Scientist: The target is an MPN domain-containing protein, possibly just one domain of it: MTITTISLDEVIIINQAKKIIANHMNKGKKISSPKDVTDYFVLNFGLYEYEVFGVLYLNQQNQVIKFEELFRGTINETSVYPREIAKQTLIYNATSVILVHNHPSGECKPSQQDIQLTHKIEQVLSLIDVTVLDHFIVAKHNFLSLKENGYY

The starting minibinder has 65 residues: HLSPAEIEEIKRLIKILEILIEELKKIAEEIKENGGDEEEYKKVVKIVKKLEKILKKLKRKLKSQ

Backbone model:
Amino acid sequence: MTITTISLDEVIIINQAKKIIANHMNKGKKISSPKDVTDYFVLNFGLYEYEVFGVLYLNQQNQVIKFEELFRGTINETSVYPREIAKQTLIYNATSVILVHNHPSGECKPSQQDIQLTHKIEQVLSLIDVTVLDHFIVAKHNFLSLKENGYY
Amino acid sequence: HLSPAEIEEIKRLIKILEILIEELKKIAEEIKENGGDEEEYKKVVKIVKKLEKILKKLKRKLKSQ
Repeated sequence: MTITTISLDEVIIINQAKKIIANHMNKGKKISSPKDVTDYFVLNFGLYEYEVFGVLYLNQQNQVIKFEELFRGTINETSVYPREIAKQTLIYNATSVILVHNHPSGECKPSQQDIQLTHKIEQVLSLIDVTVLDHFIVAKHNFLSLKENGYY
Repeated sequence: HLSPAEIEEIKRLIKILEILIEELKKIAEEIKENGGDEEEYKKVVKIVKKLEKILKKLKRKLKSQ
């Protein structure tokens, strides 16, 4: 990473701010609106130079239990496993999840593989009464909700 | 003088800083309203002020182009 427009001390301050926000999110932050989630996702995923897949686990009161990054690299059914997400929902006693990944290209449109993976995760989790609330794609400073756009 | 790449980096940093400041202000308000630690509140506010300085500096750099 090249530091060309801000000093190292300024990078440290930005990273301290990100850490405070991440810690607050992981201590049971209640999700009251899409903005609570999308701002966090854009902040953390918008600058990745490769695809990263993450899962936000929620309890029945819509409080964050945990956010986890599960995979870095090409995202598909051979790299993101619905059974591992299901396992973690049971360990965390989660009742719902929000899925997220990024497109480094800046293109928000989901691939067919993104759509198929989302369906598969939803099918698996429905068997254990866990709801997939949404799947967001982050493309630089923008995002797209797969659910609001009817992709699944 | 800033290159096109540096201009784009600054624009992205400005958006990130605006998000960071907004979220930290919400966290600071929650600490204060929930009877939280005054030391924690002060630390969060101090970081907000530092971020606001960085944001102001970056906005001035864009305007000077």

Where do they meet?

Colleague: Two binder helices cover a hydrophobic patch around the target's Ile13, Ile14, Ile20, Ile21 and Leu43, with loops carrying Thr5, Leu47, Lys140 and His141 at one end. Every structure and outcome here comes from prediction, with no binding measured.

Scientist: The first design has E6Y and K61I. Binder Glu6 rests against target Thr5, and Lys61 hydrogen-bonds to that residue's backbone.

Colleague: The pair is predicted to be harmless, so the start remains the running best. Tyr6 still meets Thr5, while Ile61 has no steady partner. The lysine's bond seems dispensable.

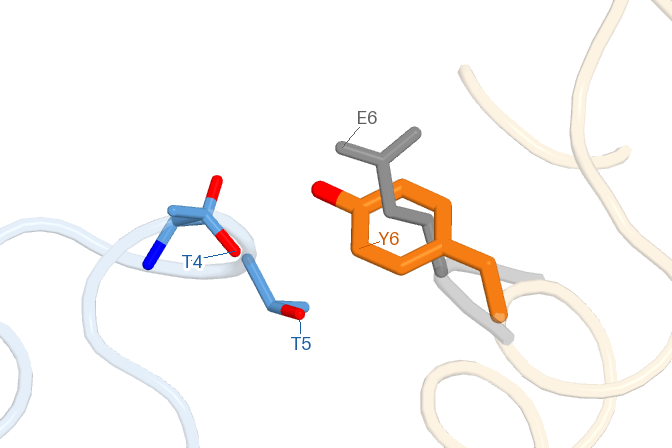
E6Y beside target Thr4 and Thr5, with the old side chain gray, the new one orange and target residues blue. These views use one predicted model apiece and draw its polar contacts as dashes; the description keeps to bonds found in a majority of the models.

Scientist: What about E6D with I47A? Binder Glu6 touches target Thr5, and Ile47 touches target Ala17.

Colleague: That is computed to be neutral. Asp6 keeps its contact and Ala47 only grazes target Ile20. Binder Lys43 now reaches Ile20, perhaps compensating.

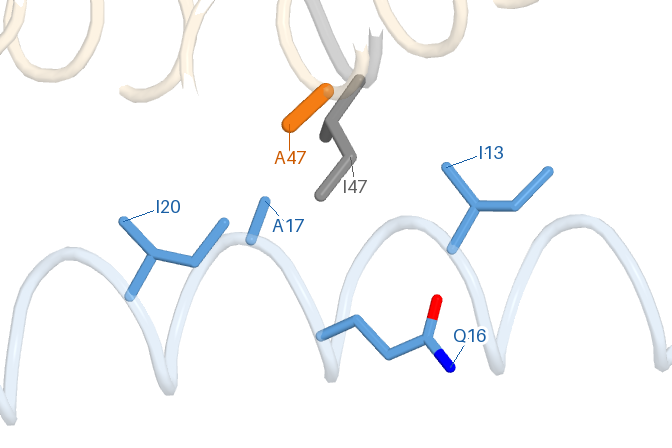
I47A near target Ile13, Gln16, Ala17 and Ile20.

Scientist: Next come E6Y, L17V and L51F. Binder Glu6 meets target Thr5, Leu17 meets Ile14, and Leu51 covers Ile13 and Ile14.

Colleague: Together they are predicted to be harmful. Phe51 adds target Ala17, but Val17 loses Ile14, and binder Leu20 loses Ala17 and Lys18. E6Y was tolerated earlier, so I suspect the short valine or the bulky ring.

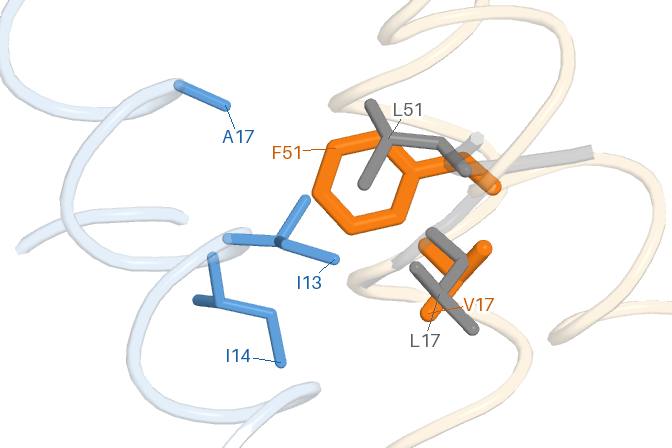
L51F and L17V with target Ile13, Ile14 and Ala17.

Scientist: And E9H with R12V? Binder Glu9 hydrogen-bonds to target Thr4 and Thr5, and Arg12 sits near target Lys140.

Colleague: This design is computed to be strongly favorable and becomes the running best. His9 only brushes target Thr5 and Leu47, while Val12 nestles against Leu47 and Lys140. Replacing repulsion between positive charges with nonpolar contact is the likely gain, though neither change appears alone.

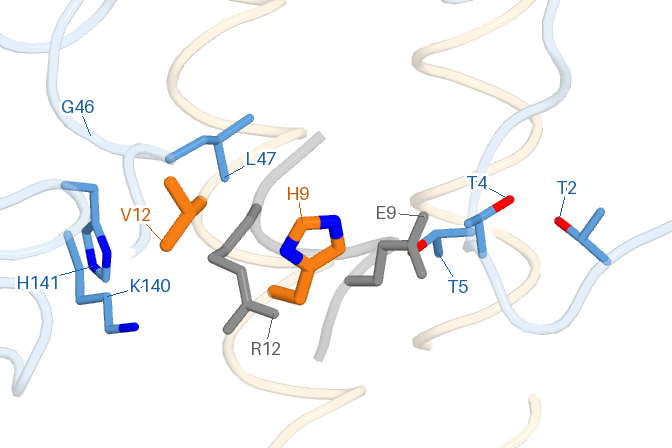
R12V and E9H with target Thr4, Thr5, Leu47 and Lys140.

Scientist: On that background, take L17Q, I19V and I54Y. Binder Leu17 touches target Ile14; Ile19 touches Asp39, Val42 and Leu43; Ile54 touches Glu10 and Ile13.

Colleague: The set is computed to be unfavorable. Gln17 puts a polar group against Ile14, and Val19 loses Val42. Tyr54 keeps its partners, but binder Lys57 loses its salt bridge to Glu10. Any of these could contribute.

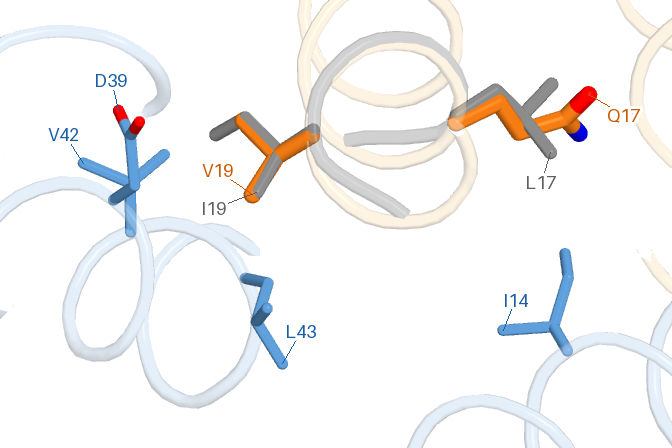
I19V and L17Q with target Ile14, Asp39, Val42 and Leu43.

Scientist: How about V12K and K50D? Binder Val12 contacts target Leu47 and Lys140, and Lys50 lies along target Ile13.

Colleague: They are predicted to be very harmful. Lys12 gives up the packing and puts positive charge beside Lys140 again, which fits the arginine result. Asp50 still touches Ile13, though its reversed charge may also cost something.

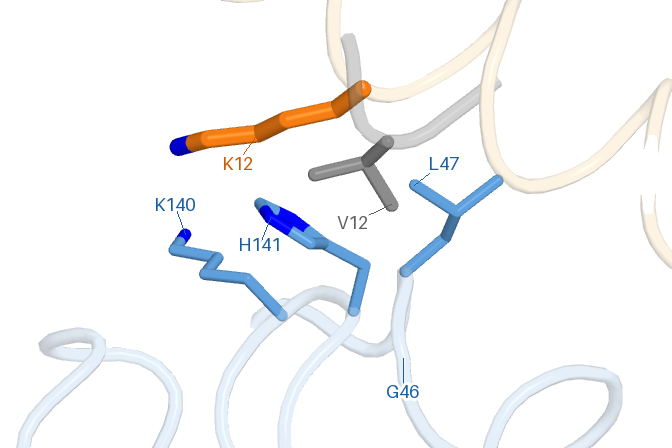
V12K among target Gly46, Leu47, Lys140 and His141.

Scientist: Consider L20K and I54P. Binder Leu20 meets target Ala17, Lys18 and Leu43, while Ile54 meets Glu10 and Ile13.

Colleague: The computed effect is heavily unfavorable. Lys20 brings a charge against target Ile14 and Leu43, where shedding water is probably costly. Pro54 loses Ile13 and may distort its helix, since proline lacks a backbone hydrogen-bond donor.

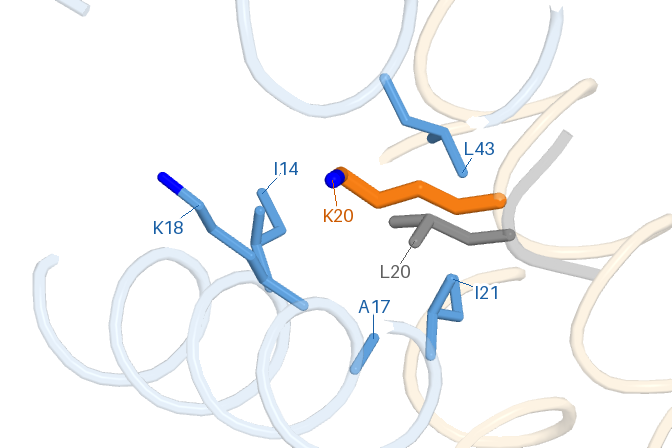
L20K with target Ile14, Ala17, Lys18 and Leu43.

Scientist: What if L20M comes with E22L? Binder Leu20 has those same partners, and Glu22 forms a salt bridge with target Lys35, close to Asp39.

Colleague: The prediction is neutral. Met20 offers nonpolar contact to target Ile14, Lys18 and Leu43. Leu22 has no lasting partner, but losing the bridge may be offset by ending repulsion from Asp39.

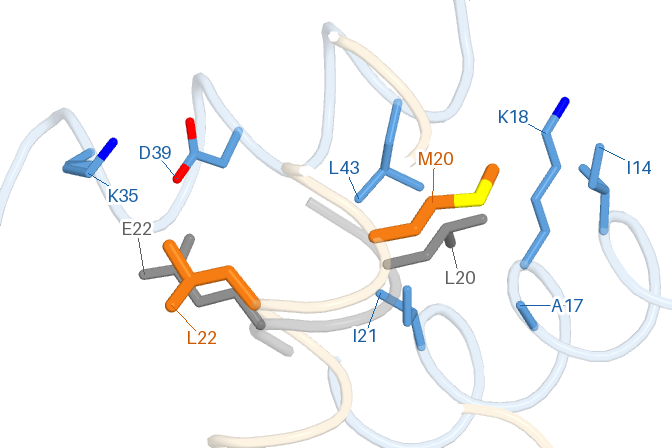
L20M and E22L with target Ile14, Lys18, Lys35, Asp39 and Leu43.

Scientist: Then there are E30S and L51Y. Binder Glu30 hydrogen-bonds to target His24, and Leu51 covers Ile13 and Ile14.

Colleague: These are predicted to be severely harmful. The binder has no reliable placement, so contacts cannot explain it. A large ring with a hydroxyl may fit poorly between isoleucines, but that is a guess.

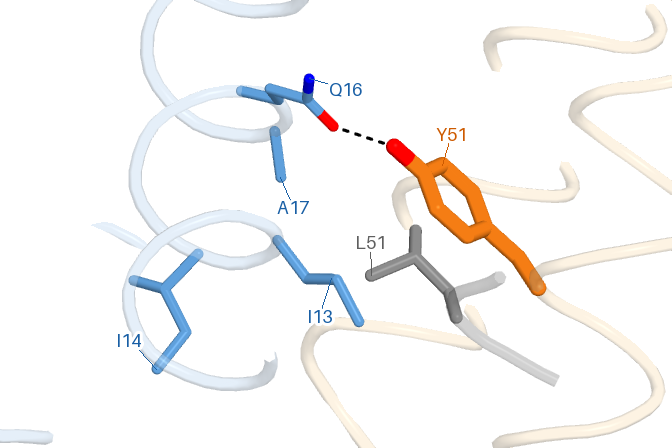
L51Y near target Ile13, Ile14, Gln16 and Ala17.

Scientist: And I10V, K50R and L51I? Binder Ile10 touches target Thr5, Lys50 touches Ile13, and Leu51 touches Ile13 and Ile14.

Colleague: All together, they are predicted to be harmless, and the running best stands. Each new residue keeps those partners. Position 51 seems to accept an aliphatic side chain more readily than a ring.

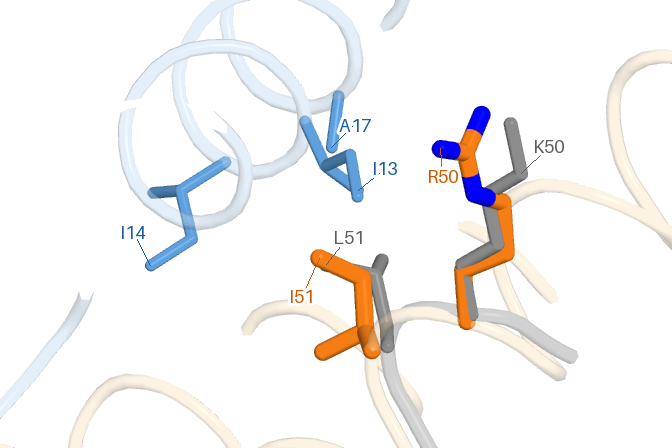
L51I and K50R with target Ile13, Ile14 and Ala17.

Scientist: What of V12T, I47L and L58Y? Binder Val12 contacts target Leu47 and Lys140, Ile47 contacts Ala17, and Leu58 contacts Ile6.

Colleague: This combination is computed to be favorable, and all three changes enter the running best. Thr12 keeps valine's partners, adds target Gly46 and hydrogen-bonds to His141. Binder Leu47 spreads across target Ile13, Gln16 and Ala17. Tyr58 hydrogen-bonds to target Glu10 and the Thr5 backbone. Well-placed hydroxyls plausibly help, but the credit cannot be divided.

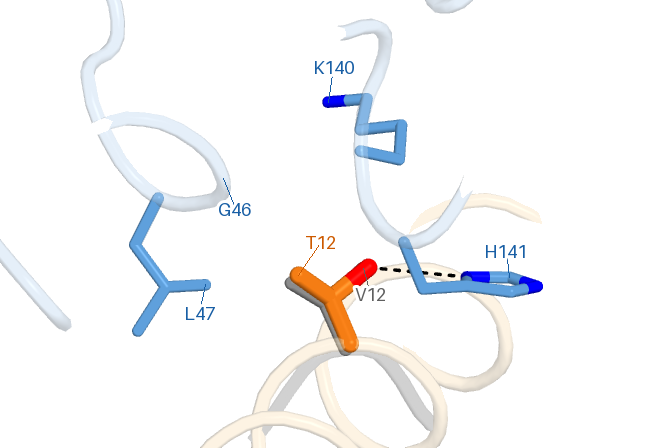
V12T among target Gly46, Leu47, Lys140 and His141.

Scientist: From there, try T12V and I16L. Binder Thr12 has that bond to target His141, and Ile16 rests on target Leu43 and Leu47.

Colleague: The result is computed to be sharply unfavorable. Val12 loses Gly46 and His141, and binder Glu8 and Lys11 lose target Lys140 and His141, respectively. Leu16 adds target Val42. Valine served earlier designs, so leucine's different shape may share the blame with the missing hydroxyl.

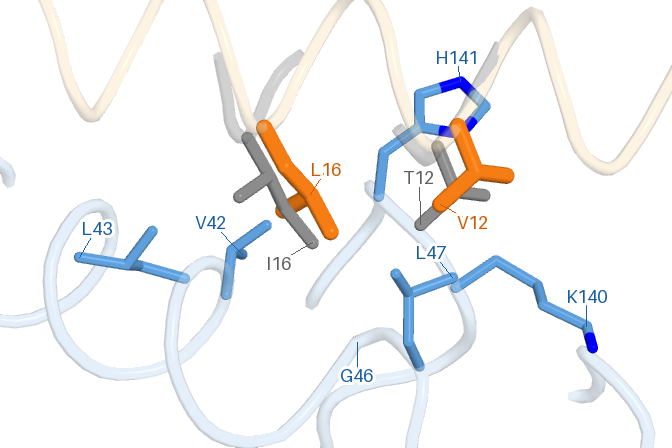
T12V and I16L with target Val42, Leu43, Leu47, Lys140 and His141.

Scientist: What happens with I16V and L20A? Binder Ile16 meets target Leu43 and Leu47, and Leu20 meets Ile14, Ala17, Lys18 and Leu43.

Colleague: They are predicted to be harmless. Val16, branched near the backbone like isoleucine, keeps both partners. Ala20 makes only glancing contacts, so position 20 apparently needs little bulk, and charge or proline better explains the L20K design.

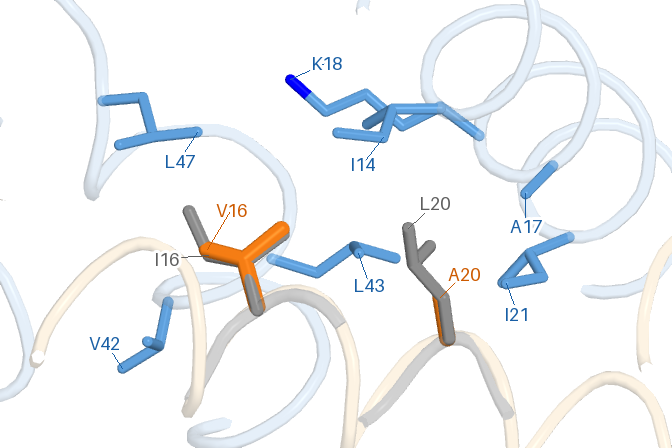
L20A and I16V with target Ile14, Ala17, Lys18, Leu43 and Leu47.

Scientist: Now L17I, E23D and I27M. Binder Leu17 touches target Ile14, Glu23 touches Ile21 near Asp39, and Ile27 touches Ile21 and His24.

Colleague: These come out neutral in the prediction. Ile17 and Asp23 keep their neighbors, and Met27 trades Ile21 for target Ile20. Binder Glu30 loses its bond to His24, which suggests that this loss alone does not explain the E30S design.

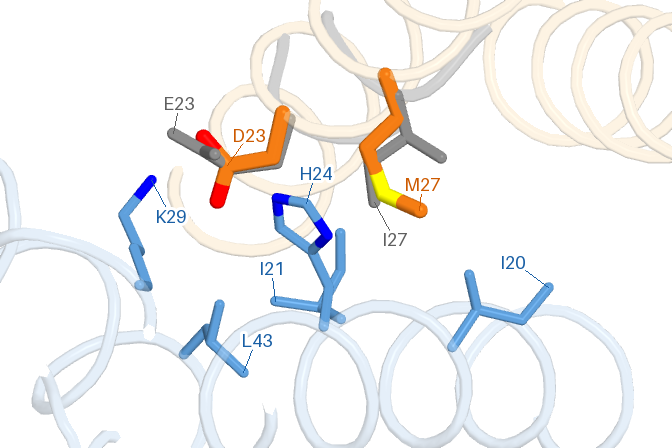
I27M and E23D with target Ile20, Ile21 and His24.

Scientist: How do L24F and V44I fare? Binder Leu24 sits against target Ala17, Ile20 and Ile21, while Val44 just brushes Ile20.

Colleague: That pair is predicted to be harmful. Phe24 keeps the same partners and Ile44 has no stable one. Binder Ile19 loses target Leu43 and Leu20 loses Ile14, so the added bulk may shift the helix.

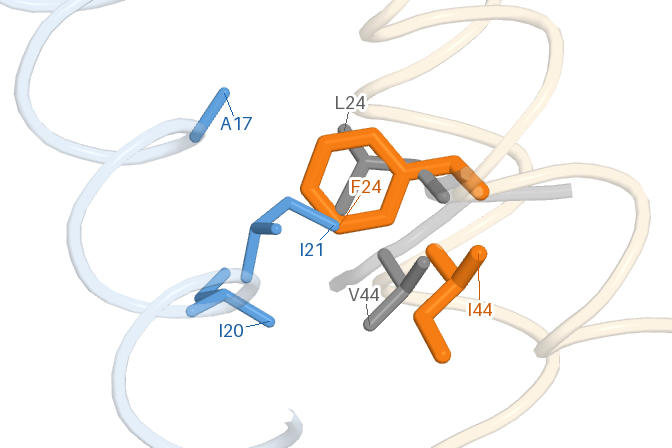
L24F and V44I with target Ala17, Ile20 and Ile21.

Scientist: And V44T with Y58W? Binder Val44 grazes target Ile20, and Tyr58 bonds to Glu10 and the Thr5 backbone.

Colleague: The computed effect is neutral, so neither is kept. Thr44 makes no steady contact. Trp58 retains a hydrogen bond to Glu10 and lies against target Thr4, Thr5 and Ile6, so an aromatic donor seems to suit this spot.

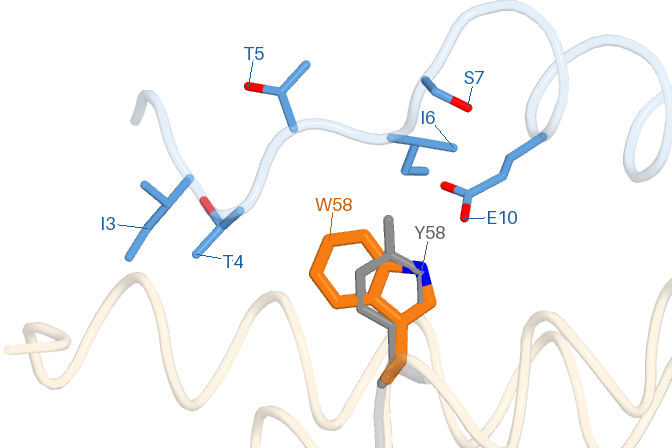
Y58W with target Thr4, Thr5, Ile6 and Glu10.

Scientist: Take I16Y, E22D and I27L. Binder Ile16 meets target Leu43 and Leu47, Glu22 bridges to Lys35, and Ile27 meets Ile21 and His24.

Colleague: They are computed to be highly unfavorable. Tyr16 leaves Leu43 and hydrogen-bonds to the backbone of target Gly46, Leu47 and Lys140, perhaps crowding binder Thr12, which loses Gly46. Asp22 loses the bridge while staying near target Asp39, and Leu27 loses Ile21. The new bonds evidently do not compensate.

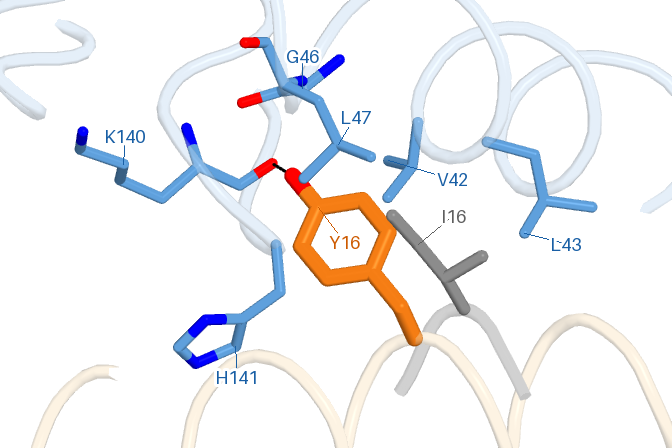
I16Y with target Leu43, Gly46, Leu47 and Lys140.

Scientist: What about T12Q, K15Q and I27L? Binder Thr12 contacts target Gly46, Leu47, Lys140 and His141; Lys15 touches His141; Ile27 touches Ile21 and His24.

Colleague: The predicted harm is large. Gln12 retains only Leu47, probably being too long for threonine's niche, while Gln15 keeps His141. Leu27 again loses Ile21, so it remains a suspect too.

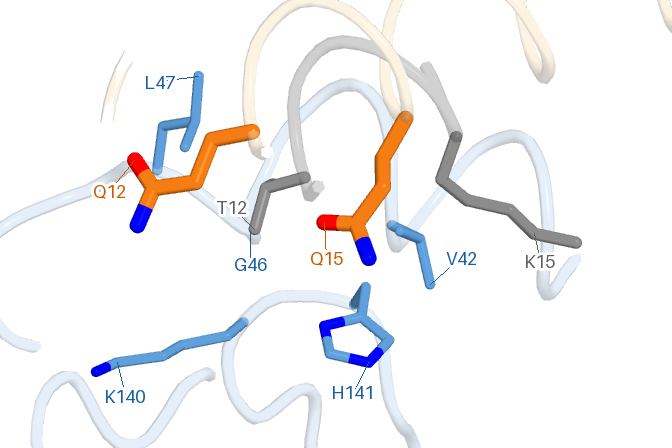
T12Q and K15Q with target Gly46, Leu47, Lys140 and His141.

Scientist: Which design is best overall?

Colleague: The one carrying E9H, R12T, I47L and L58Y relative to the start. It is computed to be far more favorable, with a confidently modelled interface. Its sequence is: HLSPAEIEHIKTLIKILEILIEELKKIAEEIKENGGDEEEYKKVVKLVKKLEKILKKYKRKLKSQ

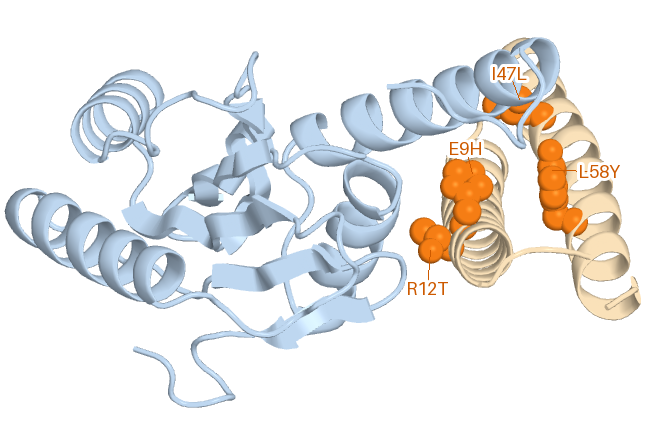
The final complex, with the target pale blue, the binder pale orange and side chains that differ from the start as orange spheres.

Scientist: So what does this target want?

Colleague: Since the changes come in groups, individual preferences are inferred. The predictions favor a small, uncharged residue at binder position 12, ideally threonine bonding to target His141, with isoleucine or valine at 16 against target Leu43 and Leu47. They favor aliphatic side chains at binder 17, 19, 24, 47, 51 and 54 across the hydrophobic patch, and isoleucine or methionine at 27. Position 20 accepts nonpolar residues of various sizes, and 58 suits tyrosine or tryptophan bonding to target Glu10. They disfavor positive charge beside target Lys140, charge within the patch, proline in the helix, and aromatic rings at binder 16, 24, 51 or 54.